# Sequence changes in a minibinder against an ATP-binding cassette domain

The target was an ATP-binding cassette domain-containing protein from unclassified Candidatus Bipolaricaulota.

Target sequence: MDSHRLRGGAVRVGTFALELKGVTAGYAGAEHPAIHRVDLALAPRELGVIVGPNGAGKTTVLEVILGLLPYQAGSVRVLGREVRAAGPRLRRRLAYLPQDLTFPPDTPYLTRDVVLMGRYGLYRPWQRLPRREVELAHSALEAFGLAEKAGWPIGHLSGGQQRKALLARAFAKGAKVLLLDEPFASLDPKAREDLARAVLRLRDGGMTVLAVLHEDILLSHADRAFLVRGGRLRELRQVPQRIHDLWGEALPCGA

Starting binder sequence: MFDYERWRARLPFAKQILKNHKFSPEFKERLSEIIKKLEEQLKNGSLDPDVVEEFNSILSFFF

The two are predicted to dock like this:
Amino acid sequence: MDSHRLRGGAVRVGTFALELKGVTAGYAGAEHPAIHRVDLALAPRELGVIVGPNGAGKTTVLEVILGLLPYQAGSVRVLGREVRAAGPRLRRRLAYLPQDLTFPPDTPYLTRDVVLMGRYGLYRPWQRLPRREVELAHSALEAFGLAEKAGWPIGHLSGGQQRKALLARAFAKGAKVLLLDEPFASLDPKAREDLARAVLRLRDGGMTVLAVLHEDILLSHADRAFLVRGGRLRELRQVPQRIHDLWGEALPCGA
Amino acid sequence: MFDYERWRARLPFAKQILKNHKFSPEFKERLSEIIKKLEEQLKNGSLDPDVVEEFNSILSFFF
Repeated sequence: MDSHRLRGGAVRVGTFALELKGVTAGYAGAEHPAIHRVDLALAPRELGVIVGPNGAGKTTVLEVILGLLPYQAGSVRVLGREVRAAGPRLRRRLAYLPQDLTFPPDTPYLTRDVVLMGRYGLYRPWQRLPRREVELAHSALEAFGLAEKAGWPIGHLSGGQQRKALLARAFAKGAKVLLLDEPFASLDPKAREDLARAVLRLRDGGMTVLAVLHEDILLSHADRAFLVRGGRLRELRQVPQRIHDLWGEALPCGA
Repeated sequence: MFDYERWRARLPFAKQILKNHKFSPEFKERLSEIIKKLEEQLKNGSLDPDVVEEFNSILSFFF
């Protein structure tokens, strides 16, 4: 008897927080799809990491999950629901930290206001937010070590602190799935460690996380790793110790 | 009554999203159109709930 026979022949619906099956997607006018027949799955509370060279399709995978780029083949499910059929309620369960999002020094938000914005979607545009929402936003900042900066303009915070505030917003929002696009870019080593601890706190607290990485940080904590190359995605059997080891010796060293 | 300050405060962030070349052109076009509508309505003092709802829907991942 073949020991790999599975019940029903497929993974059960609702087993994964995030599931891409055979996904092909491309941008309008492009000669070739940006990604081809991509398979990716994360269970609840898993940290998945996506690695690969620039231009390989890493951000395209995130955009498809977010419903920002339509796909021509396959299926994309978030929390058991097809993303192209999803309404605002599913989209509120997603949080996204894009690459290079920063707040200039003159940004007219306090740090607490940035976190509070994650709660706005629970209310109609004309509703005033109840006082408990301000308290919740402050508690979220406290959990991320930003309580003393709650009253500071967000643009006065370091880049790492701004990203922690955005993670606190994802937490306050009640997101279940967090998508991170190169969240450690341009941070010094201490700030990277601090942000990584915040990401792990979210995963350990119940959030499913998919992170596009260019650095080795978080790799030792990843539950699954995926290599994207030439628009194709492959799950690695073992989570690598260094990203450099995945691309072979032709990649630049030390930069 | 709309909280015009809450919505006005979100515009700089939305415009920063438009500058991020990592997003698809289709998403940027949608966001640009909604920002223009919202700016016009804020200027004229006649905020349409449907425009605000679409703005929230587009930016729900960030807010």

All structures and all effects of sequence changes were computed, not measured.

## 1. Aspartate in place of Ser60

Aspartate in place of Ser60, in the binder's third helix, was predicted to be harmless but no better. The backbone kept its hydrogen bond to target Lys173 and gained one to target Arg169, as did the backbone of binder Phe63. A negative charge near these basic residues brought no evident benefit, and serine was retained.

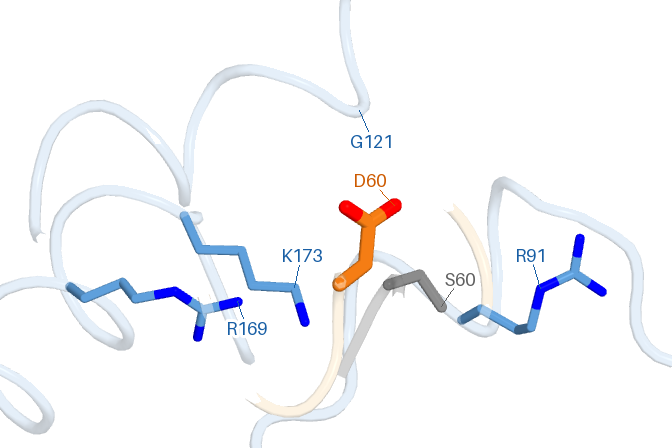
Aspartate (orange) in place of Ser60 (gray), with target Arg91, Arg169 and Lys173 (blue). In every panel, a dashed line is a polar contact in that particular model; only those that persist from model to model count as bonds in the text.

## 2. Threonine in place of Val52

Threonine in place of Val52, also in the third helix, left the calculated outcome about the same. Valine had rested against target Pro125, whereas the more polar threonine made no lasting contact, suggesting that this packing contributed little. The change was not kept.

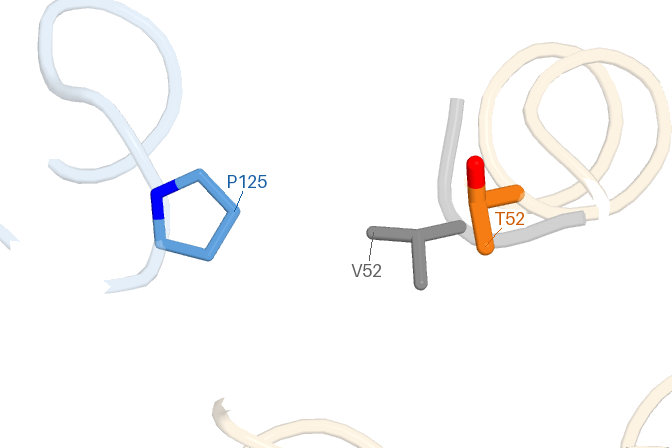
Threonine in place of Val52, with target Pro125.

## 3. Leucine in place of Arg10

With leucine in place of Arg10, in the binder's first helix, the modelled interface improved. Arginine had hydrogen-bonded to the backbone of target Met117 and lain against target Tyr120. Leucine packed against both, and its nonpolar side chain probably suited them better. Binder Arg6 also gained a hydrogen bond to the Tyr120 backbone, and binder Lys22 traded target Thr59 for a salt bridge with Asp100. This mutant became the best design so far.

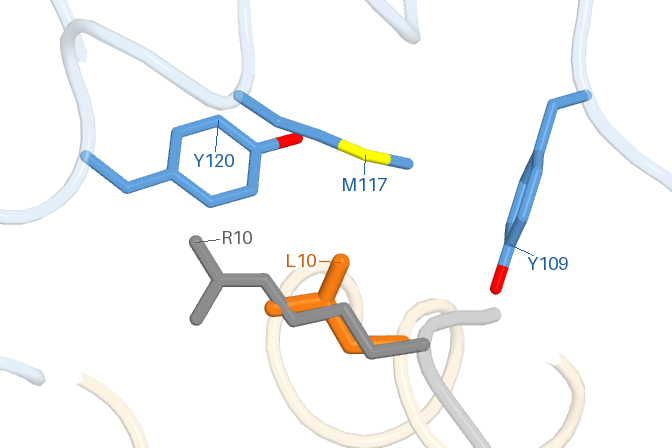
Leucine in place of Arg10, with target Tyr109, Met117 and Tyr120.

## 4. Tyrosine in place of Leu10

Tyrosine in place of the new Leu10 was disfavored by the calculation. It too packed against target Met117 and Tyr120, but the interactions just gained by binder Arg6 and Lys22 disappeared, while others formed with target Gln99 and Tyr109. The larger ring may have seated the helix less well, and leucine stayed.

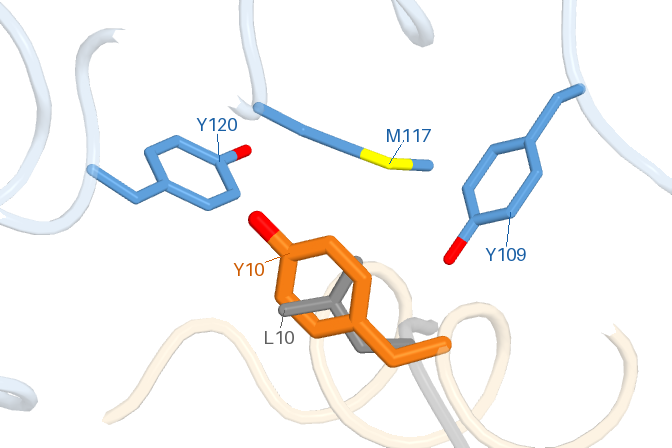
Tyrosine in place of Leu10, with target Tyr109, Met117 and Tyr120.

## 5. Valine in place of Ser24

Valine in place of Ser24, in the loop before the binder's second helix, was expected to hurt and was dropped. Serine had only grazed target Tyr27 and Glu63. Valine packed against Tyr27, but binder Phe23 left target Pro98, and binder Arg6 and Lys22 again lost their recent gains. A branched, nonpolar side chain may have fitted this loop poorly.

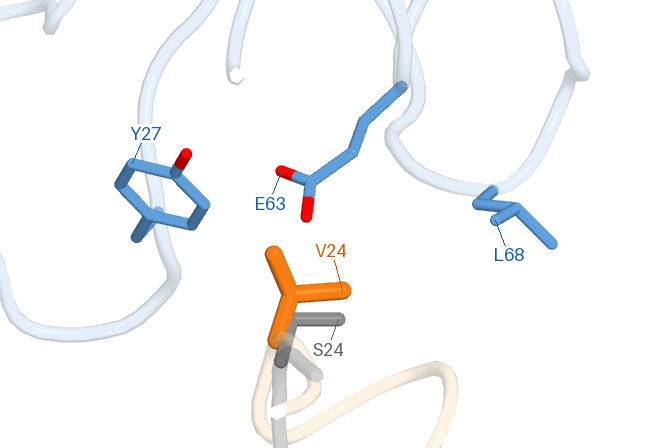
Valine in place of Ser24, with target Tyr27, Glu63 and Leu68.

## 6. Glutamine in place of Phe61

Glutamine in place of Phe61, in the binder's third helix, was predicted to be harmful. The ring had nestled among target Leu66, Leu68, Arg91, Leu94 and Tyr96. Glutamine preserved the backbone hydrogen bond with Tyr96 but packed only against Leu66, apparently too small and polar for this largely hydrophobic patch. Phenylalanine was retained.

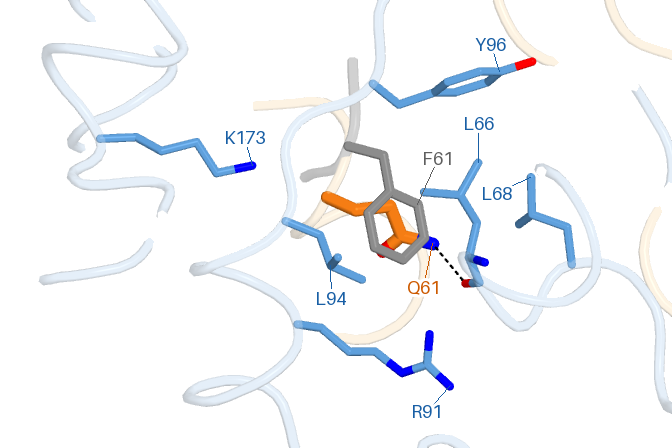
Glutamine in place of Phe61, with target Leu66, Leu68, Arg91, Leu94 and Tyr96.

## 7. Histidine in place of Phe13

The calculation favored histidine in place of Phe13, in the binder's first helix, and the change was carried forward. Phenylalanine had contacted target Leu101, Phe103 and Tyr109, with a backbone hydrogen bond to the last. Histidine lay against target Pro108 and Tyr109 and bonded to Tyr109 through its side chain, so a ring able to both pack and hydrogen-bond may have been the advantage. Binder Phe63 also reached Tyr109 and binder Ile58 met target Arg91, although binder Phe61 lost its backbone bond with target Tyr96.

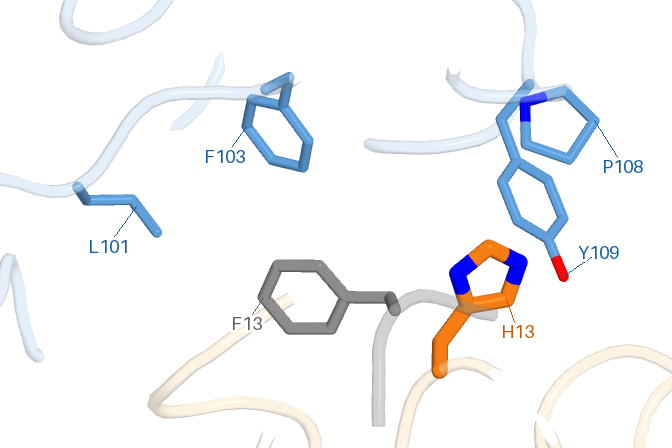
Histidine in place of Phe13, with target Leu101, Phe103, Pro108 and Tyr109.

## 8. Asparagine in place of Ser60

With asparagine in place of Ser60, the modelled interface deteriorated sharply. Serine had by now bonded to target Lys173 through its side chain and to Arg169 through its backbone. Asparagine instead leaned on target Arg91 and Arg92, with a backbone bond to Lys173. The binder shifted, and its Asp3 and Tyr4 lost contacts with target Trp126. Size alone seemed an unlikely cause, since the similarly sized aspartate had been tolerated in the starting design. Serine stayed.

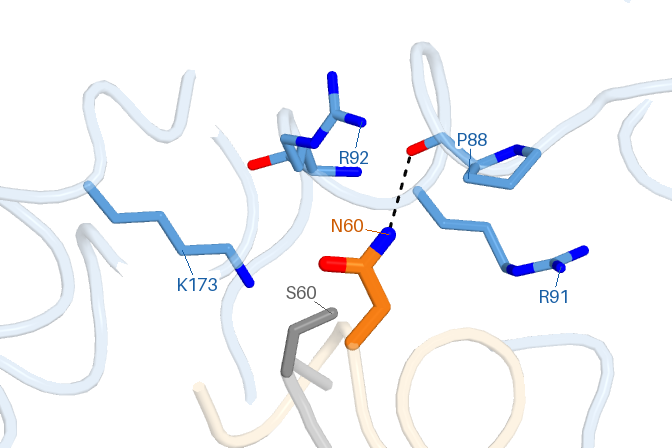
Asparagine in place of Ser60, with target Arg91, Arg92 and Lys173 and the previous binder overlaid on the new pose.

## 9. Valine in place of Phe63

Valine in place of Phe63, the binder's last residue, was disfavored and not kept. Phenylalanine had spanned target Phe103, Tyr109 and Met117, while valine reached only Met117, and the backbone hydrogen bond moved from target Arg169 to Lys173. Nearby binder residues lost packing against target Arg91 and Leu68. Valine was probably too short to fill the site.

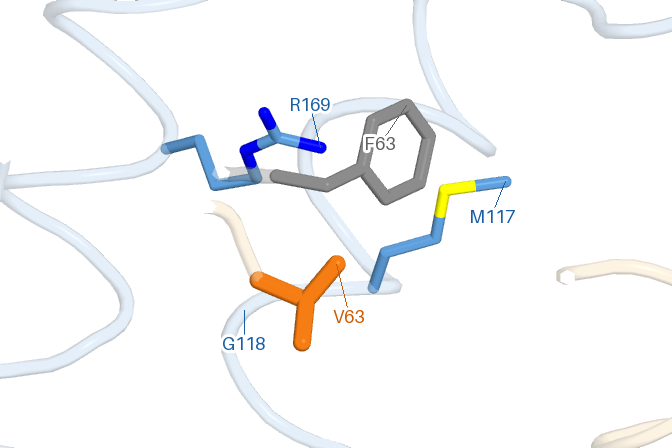
Valine in place of Phe63, with target Met117, Gly118 and Arg169 and the previous binder overlaid on the new pose.

## 10. Isoleucine in place of Phe63

Isoleucine in place of Phe63 was also expected to hurt. It preserved the backbone bond to target Arg169 and the packing against Phe103, but lost Tyr109 and Met117. Hydrophobicity without the reach of a ring appeared insufficient, and phenylalanine remained.

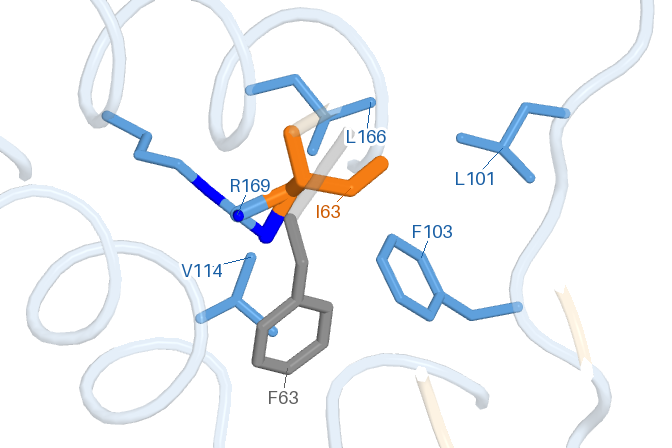
Isoleucine in place of Phe63, with target Leu101, Phe103 and Arg169 and the previous binder overlaid on the new pose.

## 11. Alanine in place of Phe27

Alanine in place of Phe27, in the binder's second helix, was predicted to be harmless. Packing against target Leu68 dwindled to a marginal contact and binder Ile58 left target Arg91, while binder His21 met target Pro98. This ring seemed dispensable, but removing it offered no gain, so it was kept.

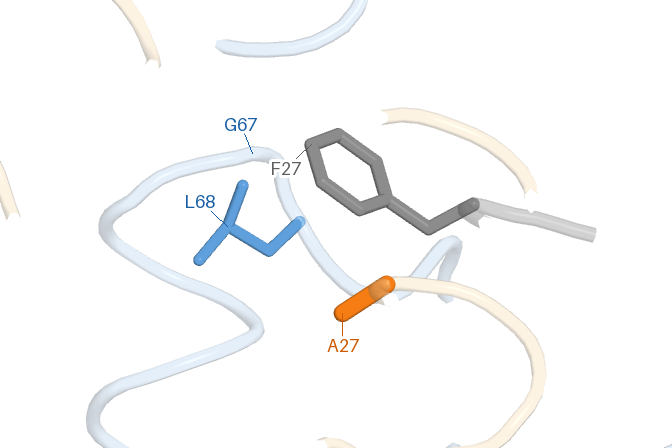
Alanine in place of Phe27, with target Gly67 and Leu68.

## 12. Valine in place of Arg6

Valine in place of Arg6, in the binder's first helix, made the modelled interface deteriorate. Arginine had stretched along target Tyr120 and Leu129 and hydrogen-bonded to the backbone of Arg124, Pro125 and Gln127. Valine held none of these contacts, and binder Asp3 and Trp7 lost bonds to the same target loop. Arginine's length and hydrogen-bond donors probably anchored this region, and it was retained.

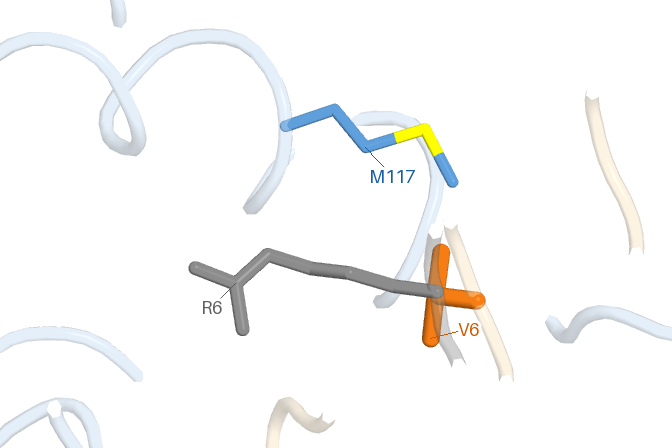
Valine in place of Arg6, with target Met117 and the previous binder overlaid on the new pose.

## 13. Asparagine in place of Ser24

Asparagine in place of Ser24 was predicted to be helpful, giving a new best design so far. It kept serine's packing against target Tyr27, added Leu69 and hydrogen-bonded to the Leu68 backbone. Elsewhere, binder Tyr4 met target Pro125. The amide reaches farther than serine's hydroxyl and offers a bond that valine cannot, which could explain both results at this position.

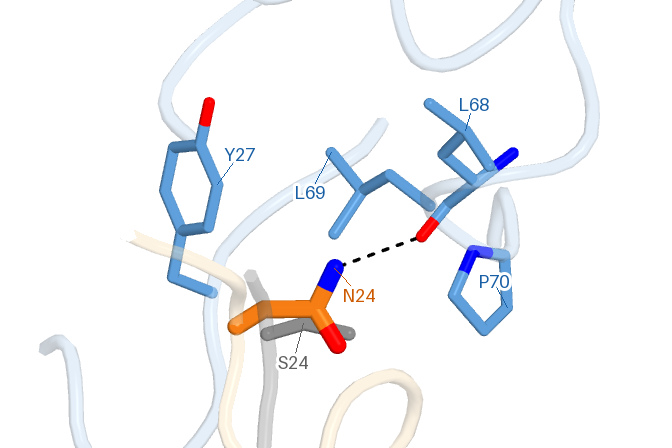
Asparagine in place of Ser24, with target Tyr27, Leu68, Leu69 and Pro70.

## 14. Valine in place of Phe63

Valine in place of Phe63, now alongside binder Asn24, was again disfavored and discarded. It touched target Met117 but lost Phe103, Tyr109 and the backbone bond to Arg169. No contacts changed elsewhere, which pointed to a local cause.

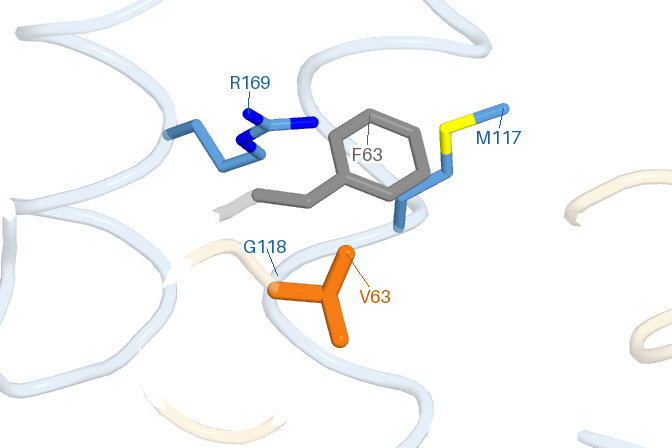
Valine in place of Phe63, with target Met117, Gly118 and Arg169 and the previous binder overlaid on the new pose.

## 15. Changes at Phe23, Glu26 and Lys36

A mutant combining histidine in place of Phe23, tyrosine in place of Glu26 and glutamate in place of Lys36 was favored by the calculation. In the binder's loop, Phe23 had no longer held any stable contact, whereas histidine packed against target Tyr27 and Glu63 and hydrogen-bonded to the latter. In the second helix, Glu26 had merely brushed target Pro70, whereas tyrosine covered Tyr27, Leu69 and Pro70. Neither residue at binder position 36 engaged the target. The new contacts plausibly explained the gain, but no single change could be credited. All three were carried forward.

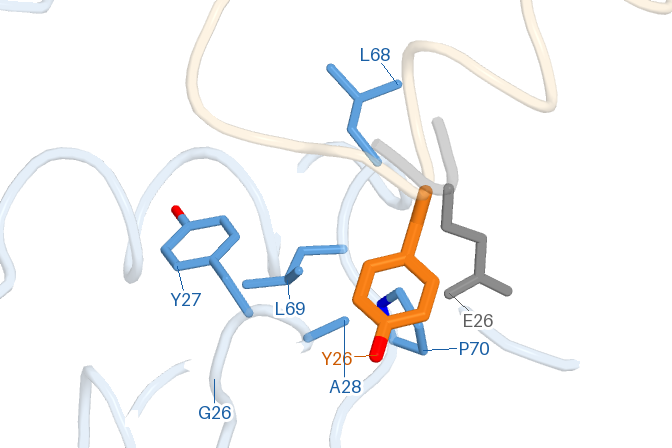
Tyrosine in place of Glu26, with target Tyr27, Leu69 and Pro70.

## 16. Histidine in place of Pro12

Histidine in place of Pro12, in the binder's first helix, was predicted to be very harmful and was not kept. Neither residue made a persistent target contact, so local contacts did not explain the result. Binder Asp3 and Tyr4 lost interactions with the target loop bearing Trp126 and Arg128, perhaps because proline had shaped the helix in a way that positioned the N-terminus.

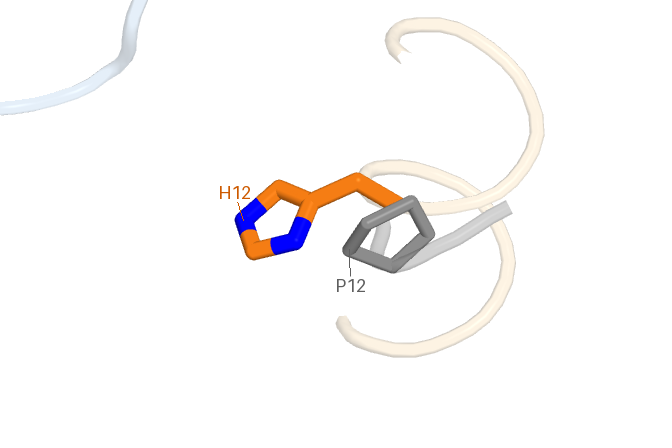
Histidine in place of Pro12, with no target residue near enough to be shown.

## 17. Valine in place of Phe63

When valine was put in place of Phe63 in the best design so far, the modelled interface deteriorated greatly. Valine contacted target Met117 and Arg169 and kept the backbone bond, but again missed Phe103 and Tyr109. Binder Asp3 and Tyr4 also lost interactions with the target's Trp126 and Arg128 loop. New contacts from binder His13 and Gln16 evidently did not compensate, and phenylalanine stayed.

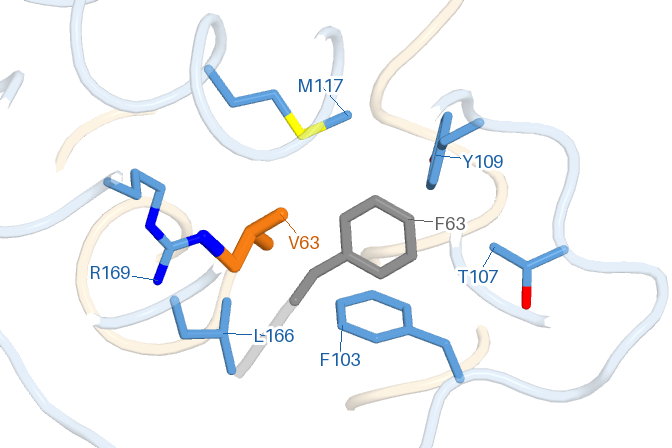
Valine in place of Phe63, with target Phe103, Tyr109, Met117 and Arg169.

## 18. Leucine in place of Glu53

Leucine in place of Glu53, in the binder's third helix, was expected neither to help nor to hurt. It still packed against target Pro88 but gave up the salt bridge with Arg92, and the bridge between binder Asp3 and target Arg128 also vanished. Neither charge pair appeared essential. The change was not adopted.

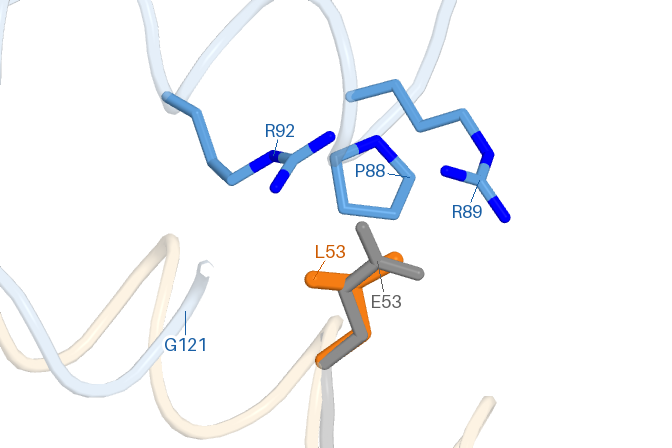
Leucine in place of Glu53, with target Pro88, Arg89 and Arg92.

## The final design and what the predictions favored

Mutant 15 was the best design overall, with a modelled interface far better than that of the starting binder. It carried Leu10, His13, His23, Asn24, Tyr26 and Glu36.

Final binder sequence: MFDYERWRALLPHAKQILKNHKHNPYFKERLSEIIEKLEEQLKNGSLDPDVVEEFNSILSFFF

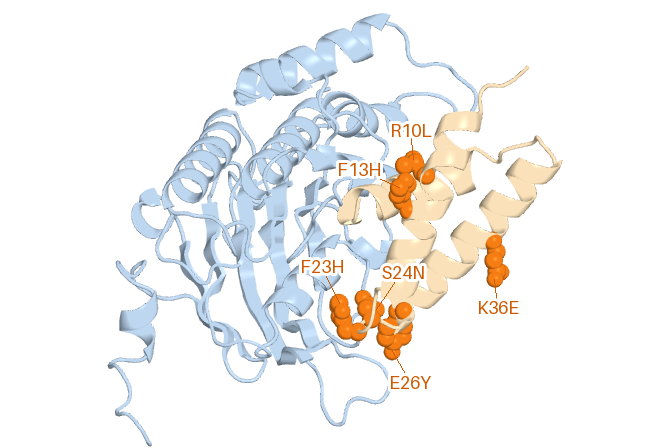
The final complex, with the target in pale blue, the binder in pale orange and side chains that differ from the start as orange spheres.

The predictions favored a binder with large aromatic side chains at positions 61 and 63, the first against target Leu66, Leu68, Leu94 and Tyr96, the second across target Phe103, Tyr109 and Met117. In the first helix they favored arginine at 6 to bond with the target backbone around Arg124 and Gln127, leucine at 10 against target Met117 and Tyr120, and histidine at 13 beside target Pro108 and Tyr109. Proline at 12 was preferred to histidine despite having no target partner. Near target Tyr27, Glu63 and Leu68 to Pro70, they favored residues that combined packing with hydrogen bonding: asparagine at 24 and, tested only as a group with Glu36, histidine at 23 with a tyrosine ring at 26 for further packing.

Binder positions 27, 52 and 53 each tolerated the one change tried, and position 60 accepted aspartate as well as serine. The calculations argued against branched aliphatic residues at 63, glutamine at 61, valine at 6 or 24, tyrosine at 10 and, especially strongly, asparagine at 60 and histidine at 12.